# Reviewing a helical minibinder against a Gulosibacter macacae HIRAN domain protein

The target, a HIRAN domain-containing protein from Gulosibacter macacae: MLADSRVTRRRKKLDDLQVVDLSGLDTIRQKVKGVSFYLSVNERKHAVANSFMLVRDPRNEYDSNAVGVYSPEGRQVGHVSASRAVILAPEFDRIGADAYRVSGAPPNTEGSVVPFIDLPTAPAIRAFAAAWIAGDASGVAD

The starting design, a 70-residue minibinder: NVDEIEEILVDGADDILDALPDALKKEIAKAKSAKEAKELHDELKEEFYKIQKKLIKVLEKILKELRENQ

The predicted pose of the binder on its target:
Amino acid sequence: MLADSRVTRRRKKLDDLQVVDLSGLDTIRQKVKGVSFYLSVNERKHAVANSFMLVRDPRNEYDSNAVGVYSPEGRQVGHVSASRAVILAPEFDRIGADAYRVSGAPPNTEGSVVPFIDLPTAPAIRAFAAAWIAGDASGVAD
Amino acid sequence: NVDEIEEILVDGADDILDALPDALKKEIAKAKSAKEAKELHDELKEEFYKIQKKLIKVLEKILKELRENQ
């Protein structure tokens, strides 16, 4: 009789998403690509995020390496460049997290009309992924 | 070293991929009608994705050979 708490039904996978924070690695700042397909001009004017989530999109019909860029609220704002994704996608797939947090900057920073993301350098992400796999129970080496 | 060469190749490919959309957007913005702009956008978008796919395949091959030789 007192088991009627299903109204606060647990959001199973959403609350259990594994997010790996990459913001402490050596990075190179890059523009987010394809923003015009996700944000209107007005939305770009009001964008203030300086942190983003990177999410693998392996089923993308144009690019099997695709990495989507999401705001902290979970709204897609673009993609990692296709050339940089060649490096990042395999390493993300070896780590296997649901999302990867990076720092960045909103539009109108440094004269850009699109947001920036701070992407790990190739050596940094490779070292991180290797340490992650090797230290599956022990943590990150950098 | 291999890491530096790889970064140069990735950055070069990114520069190529960036230059095409920006130039195309400028040309589309000069169109005299919304219909003309949309038709041009659709045609150039398809050409861009063809170029991107080809460039990425070449990049992947070059990076693989770079790593296998070192």

The site centered on a helical stretch of the target containing A82, S83, R84, V86 and I87. Around it lay the loop residues K33, Y62, N65 and S81, with F37, P123 and R126 on other helical segments. Every verdict on binding here came from a computed assessment of the interface, and the structures were likewise predicted rather than measured.

Helix 1 of the binder presented a largely acidic face. Its E6 formed a salt bridge with the target's R126, E7 and D11 with R84, and D14 and D18 with K33. Among these charges, binder V10 nestled against the target's S83, R84 and I87 and made a backbone hydrogen bond to S83. On helix 2, Q52, I56 and L59 covered the target's A82, S83 and V86, while E60 hydrogen-bonded to its N65. Binder K45 and Y49 rested on the target's F37 and Y62, respectively.

Swaps always refer to binder residues. Each mutant was built from, and compared with, the best design up to that point, called the reference.

## Outlying positions and the surface around the target's S83 and R84

The first mutant combined G12A in helix 1 with V58E in helix 2, and it outperformed the starting design in silico. Neither position had a steady contact with the target before or after, so the interface offered no direct explanation. Alanine favors a helix more than glycine does, and glutamate generally suits a solvent-facing position better than valine. A better-formed binder was therefore a plausible cause, though the credit could not be divided. Both swaps entered the reference.

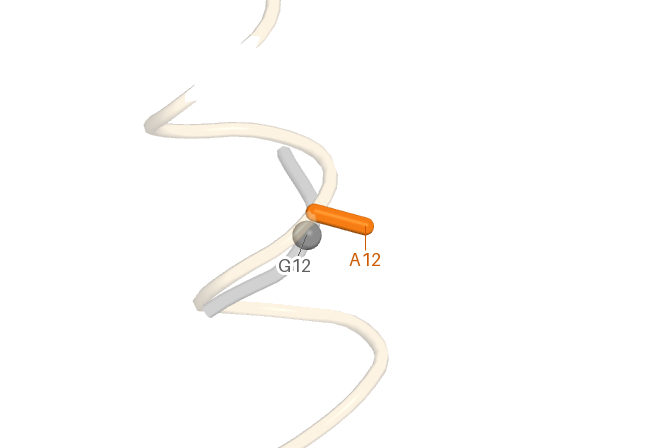
G12A is shown with no target residue near enough to draw, in a scheme that colors old side chains gray, new ones orange and target residues blue. Only one of the repeated predictions is pictured each time, with dashes for its possible hydrogen bonds; the text goes by what most predictions agree on, which may be fewer bonds.

D11G with A13E, both in helix 1, was predicted to bind much more weakly. D11 had formed a salt bridge with the target's R84, which glycine only grazed. E13 leaned on the target's S83 more than alanine had, and the backbone hydrogen bond to S83 passed from binder V10 to D14. The added packing apparently could not offset a lost charge pair and a flexible glycine in mid-helix, and the pair was dropped.

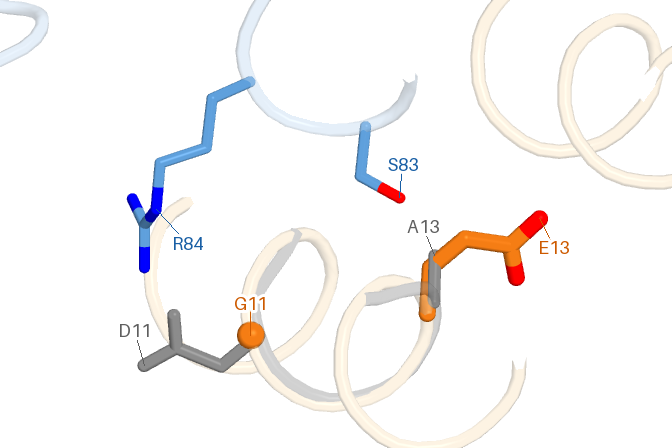
D11G and A13E are shown beside the target's S83 and R84.

Pairing E7Q with Q52G sharply diminished predicted binding. Glutamine kept the size of E7 without its charge, and the salt bridge to the target's R84 gave way to faint contact with I28 and R84. On helix 2, glycine lost the packing that Q52 had made on the target's A82. The binder shifted on the site, also losing the V10 hydrogen bond to the target's S83 and the D14 salt bridge to its K33. Weakening both helices at once may have let the pose slip, and the reference was unchanged.

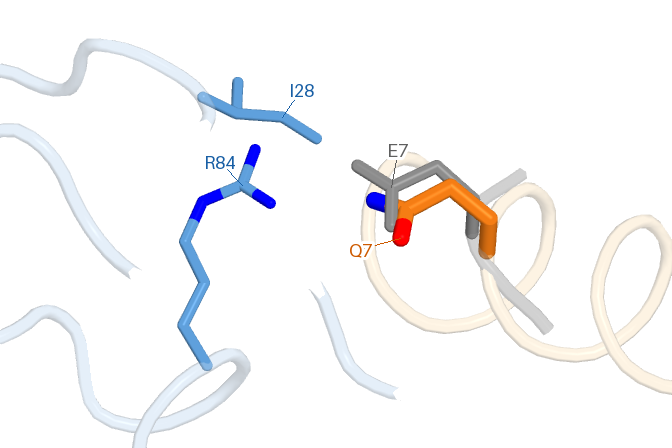
E7Q is shown with the target's I28 and R84.

The mutant carrying A13G and E46D underperformed in silico. Position 13 only brushed the target's S83 with either residue, while the shorter D46 lost a marginal contact with the target's Y62. More changed elsewhere: binder I56 came off the target's S83, L59 came off V86, and the backbone hydrogen bond to S83 again moved from V10 to D14. Glycine and aspartate are both poorer helix formers than the residues they replaced, which may have loosened the central packing. Neither was kept.

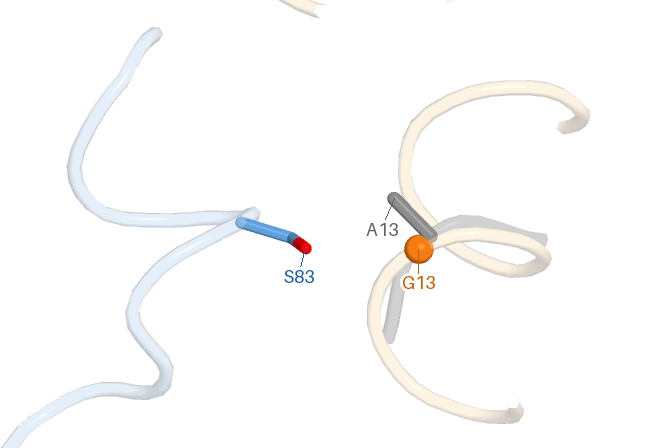
A13G is shown next to the target's S83.

## The central face, from the target's K33 to I87, and its surroundings

V10W and R67E together fared far worse in silico, and the complex could no longer be placed with confidence. V10 had fitted against the target's S83, R84 and I87, where tryptophan probably needed more room than was available. R67 had sat near the target's R126, positive beside positive, so glutamate looked reasonable on charge alone. Without a reliable pose, its own effect could not be read, and both swaps were discarded.

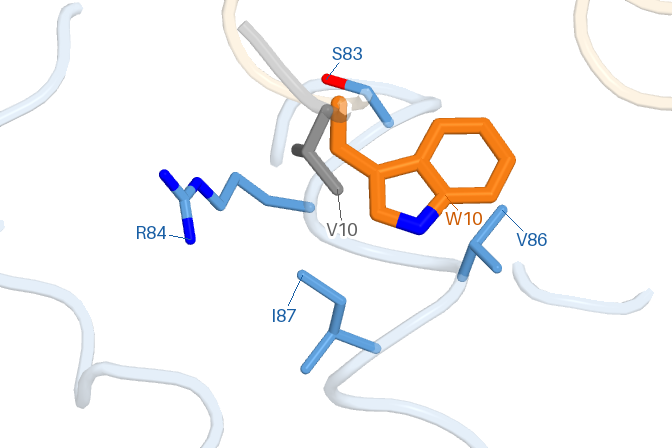
V10W is shown among the target's S83, R84, V86 and I87.

Combining D14E with E46F also produced a steep fall in predicted binding and left the pose uncertain. D14 had served two target residues, bridging to K33 and hydrogen-bonding to S81. Glutamate preserved the charge but added a carbon, which might have spoiled that shared geometry. Phenylalanine at 46, however, put a large nonpolar ring where glutamate had skimmed the target's Y62, and could also have been responsible. The reference stood.

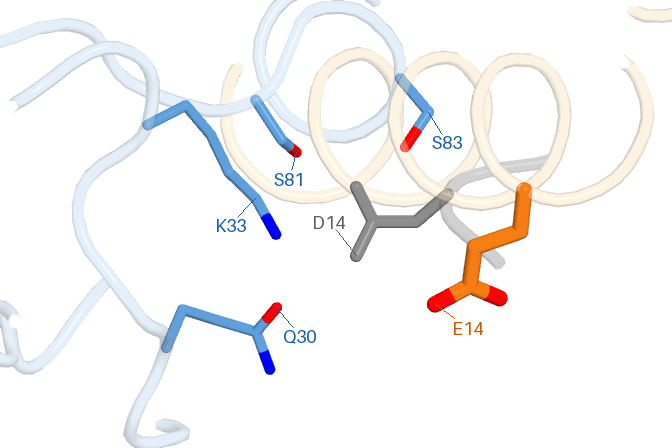
D14E is shown with the mutant laid onto the earlier design's pose, near the target's Q30, K33, S81 and S83.

E6Q with I56V, two chemically modest swaps, was predicted to bind far more weakly. Q6 still lay against the target's I87 but had no salt bridge to R126. V56, one carbon smaller than isoleucine, retained the target's A82 and V86 but no longer packed on S83. Binder D14 gained hydrogen bonds to S83, yet these did not rescue the mutant. Charge at 6, reach at 56, or both seemed to matter, and the original residues stayed.

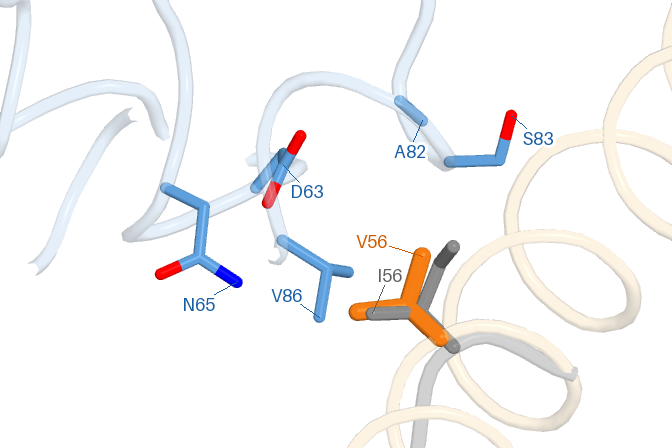
I56V is shown with the target's D63, N65, A82, S83 and V86.

D15N in helix 1 and L44K in helix 2 jointly boosted predicted binding. Neither the old nor the new side chains had steady contact with the target, so contacts did not account for the gain. The pair removed an acid from a crowded acidic stretch, replaced a hydrophobic residue with a charged one and made the binder less negative overall. Any of these might have helped indirectly. This mutant became the reference, carrying G12A and V58E as well.

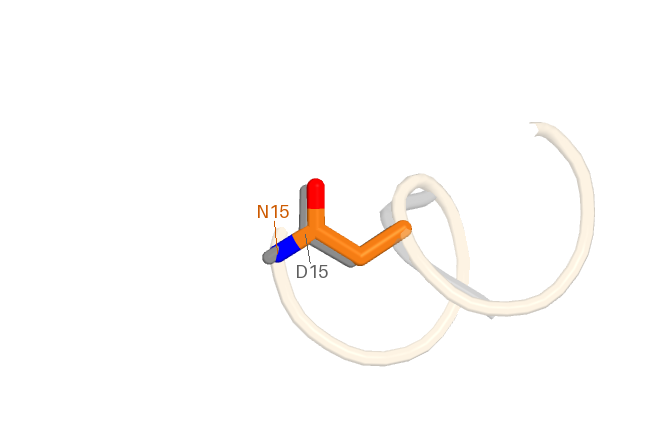
D15N is shown with no target residue close enough to appear.

## The rim around the target's P123 and R126

A mutant with tryptophans at both ends of the interface, D3W and E60W, underperformed the new reference by a wide margin in silico. W3 lay on the target's P123, as aspartate had. W60 kept the contact with the target's V86 but lost the hydrogen bond to N65, and binder E6 no longer packed on the target's I87. The larger rings thus found no new packing partners while existing interactions disappeared, a likely reason for the decline. Neither was adopted.

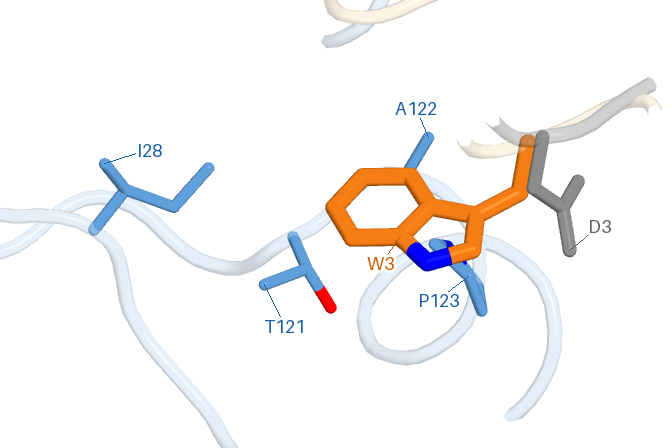
D3W is shown beside the target's I28, T121, A122 and P123.

E7D and R67K, each of which conserved charge, gave a mutant predicted to bind more weakly. D7 retained the salt bridge to the target's R84, packed against T121 and A122, and hydrogen-bonded to the A122 backbone. Binder D3 gained a salt bridge to the target's R126, and D11 a hydrogen bond to its Q30. K67 still held a positive charge near the target's R126. These contacts did not explain the loss, and they showed that a busier interface need not be judged a better one. The reference kept E7 and R67.

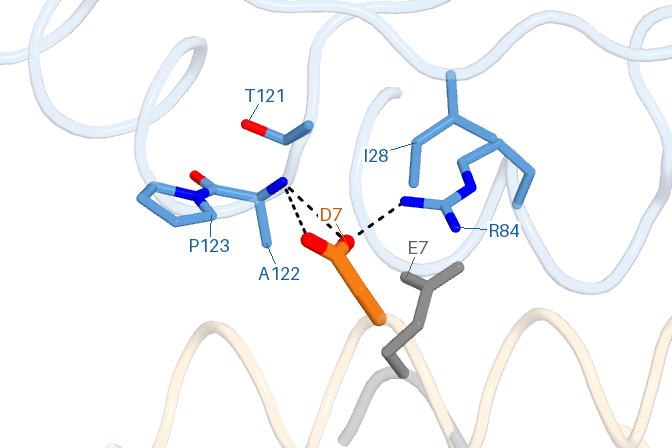
E7D is shown with the target's I28, R84, T121, A122 and P123.

With E6R and E46P, predicted binding dropped heavily and no dependable pose emerged. Arginine reversed the charge that had paired with the target's R126, presumably turning attraction into repulsion. Proline at 46 removed a backbone hydrogen-bond donor within helix 2 and could have bent it. Either would have been a credible cause, and both were set aside.

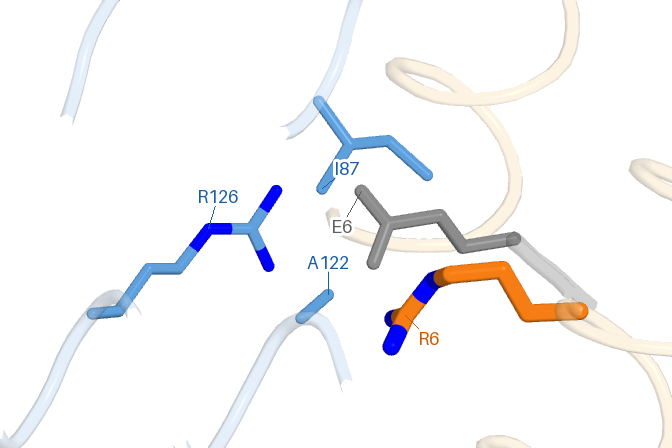
E6R is shown near the target's I87, A122 and R126.

## The flanks of the site and the patch at the target's F37 and Y62

L17I with D18K, neighbors in helix 1, greatly underperformed in silico. D18 had formed a salt bridge with the target's K33, whereas lysine, now of like charge, made no steady contact. I17 lost leucine's light touch on the target's A82 and S83, and binder Q52 also left A82. A new hydrogen bond from D14 to the target's S83 did not make up the difference. Losing an acidic partner for K33 was the most apparent cost, though it was not tested alone, and the pair was not retained.

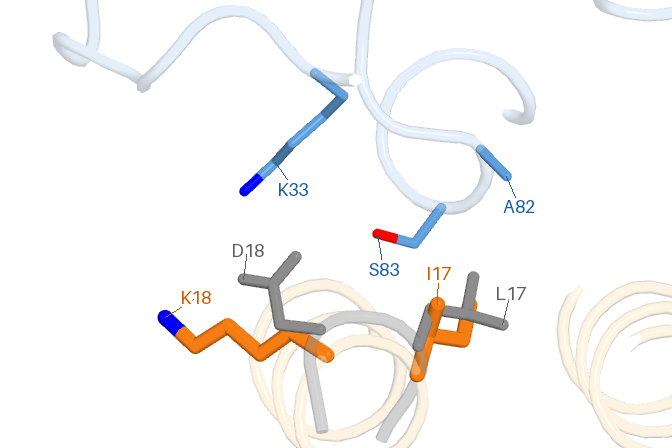
L17I and D18K are shown with the target's K33, A82 and S83.

The aromatic pair E6W and I56F was predicted to bind much more weakly, with no trustworthy placement of the binder. Tryptophan could not supply the salt bridge to the target's R126. Phenylalanine brought a rigid ring to the spot where isoleucine had fitted over the target's A82, S83 and V86. Together with the earlier valine mutant, this suggested a narrow size preference at 56, although both mutants had also lost E6. The reference remained in place.

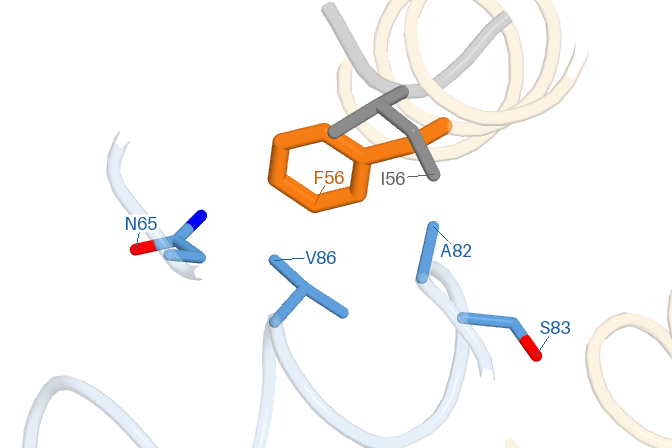
I56F is shown against the target's N65, A82, S83 and V86.

P21L in helix 1 with R67W in helix 2 was predicted to bind more tightly. Position 21 had no steady target contact with either residue, though leucine may have made the local helix more regular. W67 only grazed the target's R126 but removed the positive charge beside it. Relief of repulsion was plausible but unproven, since the earlier R67E had also removed that charge in a mutant that fared badly alongside V10W. Elsewhere, binder H41 and K45 settled onto the target's F37, while D3 left its P123 and L59 left its V86. Both swaps were carried forward into the reference.

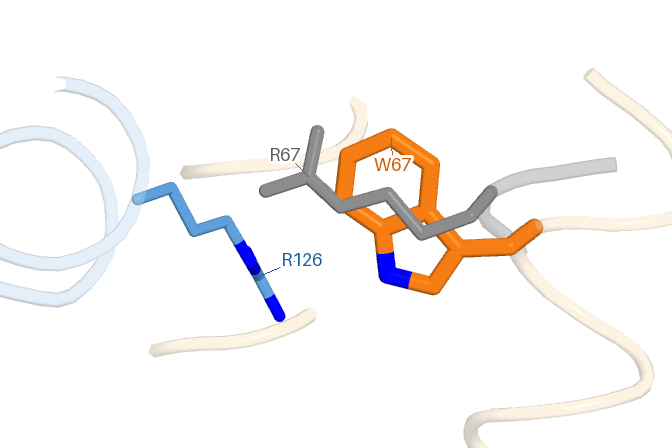
R67W is shown next to the target's R126.

D14H combined with E60S severely diminished predicted binding. D14 lost its links to the target's K33 and S81, and position 60 lost those to N65 and V86. The binder moved, so that H14 lay on the target's A137 while S60 packed against F128 and hydrogen-bonded to its backbone. The K45 contact with the target's F37 vanished, as did a hydrogen bond that E46 had by then formed with its Y62. The original polar contacts had probably helped hold the binder in register, and the swaps were rejected.

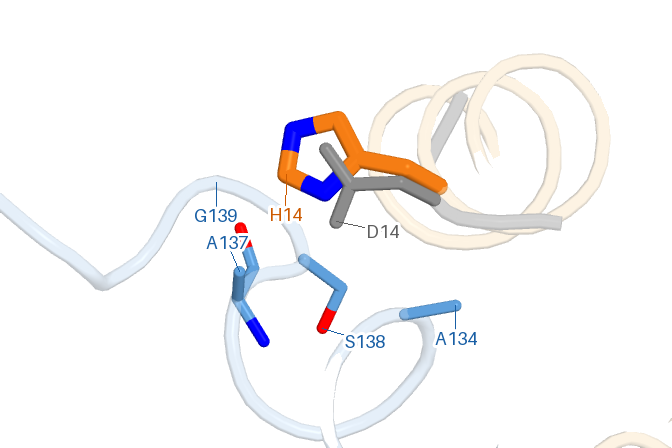
D14H is shown with the old binder laid onto the new pose, near the target's A134, A137, S138 and G139.

E6T and Y49W made a mutant that underperformed the reference in silico. The short, neutral threonine lost the salt bridge to the target's R126 and scarcely reached I87. W49 packed on the target's Y62 as tyrosine had, but the E46 hydrogen bond to Y62 disappeared. Binder D3 and L59 regained their contacts with the target's P123 and V86, which did not prevent the decline. The lost polar interactions were the likely cost, and the reference was retained.

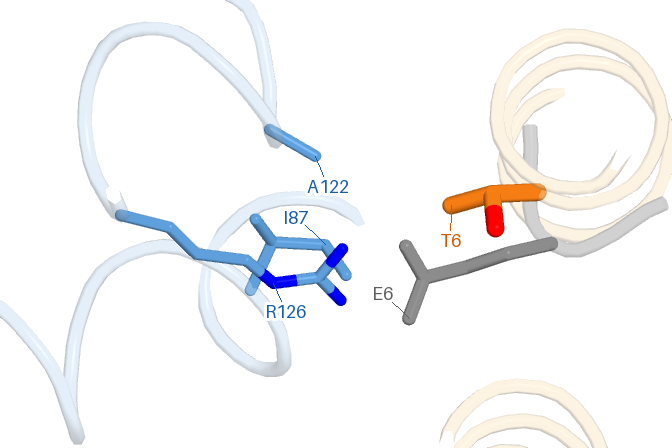
E6T is shown with the target's I87, A122 and R126.

## The whole interface

The best design overall carried G12A, D15N, P21L, L44K, V58E and R67W: NVDEIEEILVDAADNILDALLDALKKEIAKAKSAKEAKELHDEKKEEFYKIQKKLIKELEKILKELWENQ

It far outperformed the starting design in silico, and its interface was predicted with confidence. All of the starting salt bridges survived, and the retained swaps lay away from the target or at the very edge of the site.

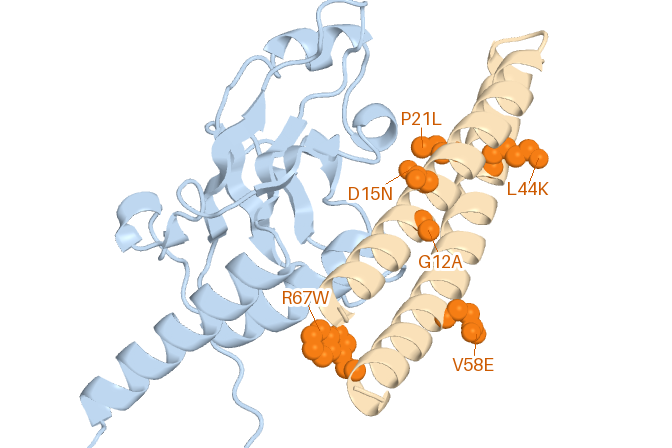
The whole final complex is shown with the target in pale blue, the binder in pale orange and the side chains that differ from the start as orange spheres.

For this target, the predictions favored an acidic helix 1, with E6 facing the target's R126, E7 and D11 facing R84, and D14 and D18 facing K33. Every mutant that altered one of these fared worse, even when the charge was conserved. Because swaps always came in pairs, the case for any single position remained an inference.

At the center, the predictions favored moderately sized aliphatic side chains: V10 against the target's S83, R84 and I87, and I56 over its A82, S83 and V86, supported by binder Q52 and L59. They also favored E60 as a hydrogen-bond partner for the target's N65, E46 and Y49 beside its Y62, and H41 and K45 against its F37.

The changes the predictions argued against were neutralizing or reversing the interface acids, forcing large rings into the central packing, and introducing glycine or proline within the helices. Predicted gains came from keeping the contact face intact and changing the positions around it, including a neutral residue at 67 beside the target's R126.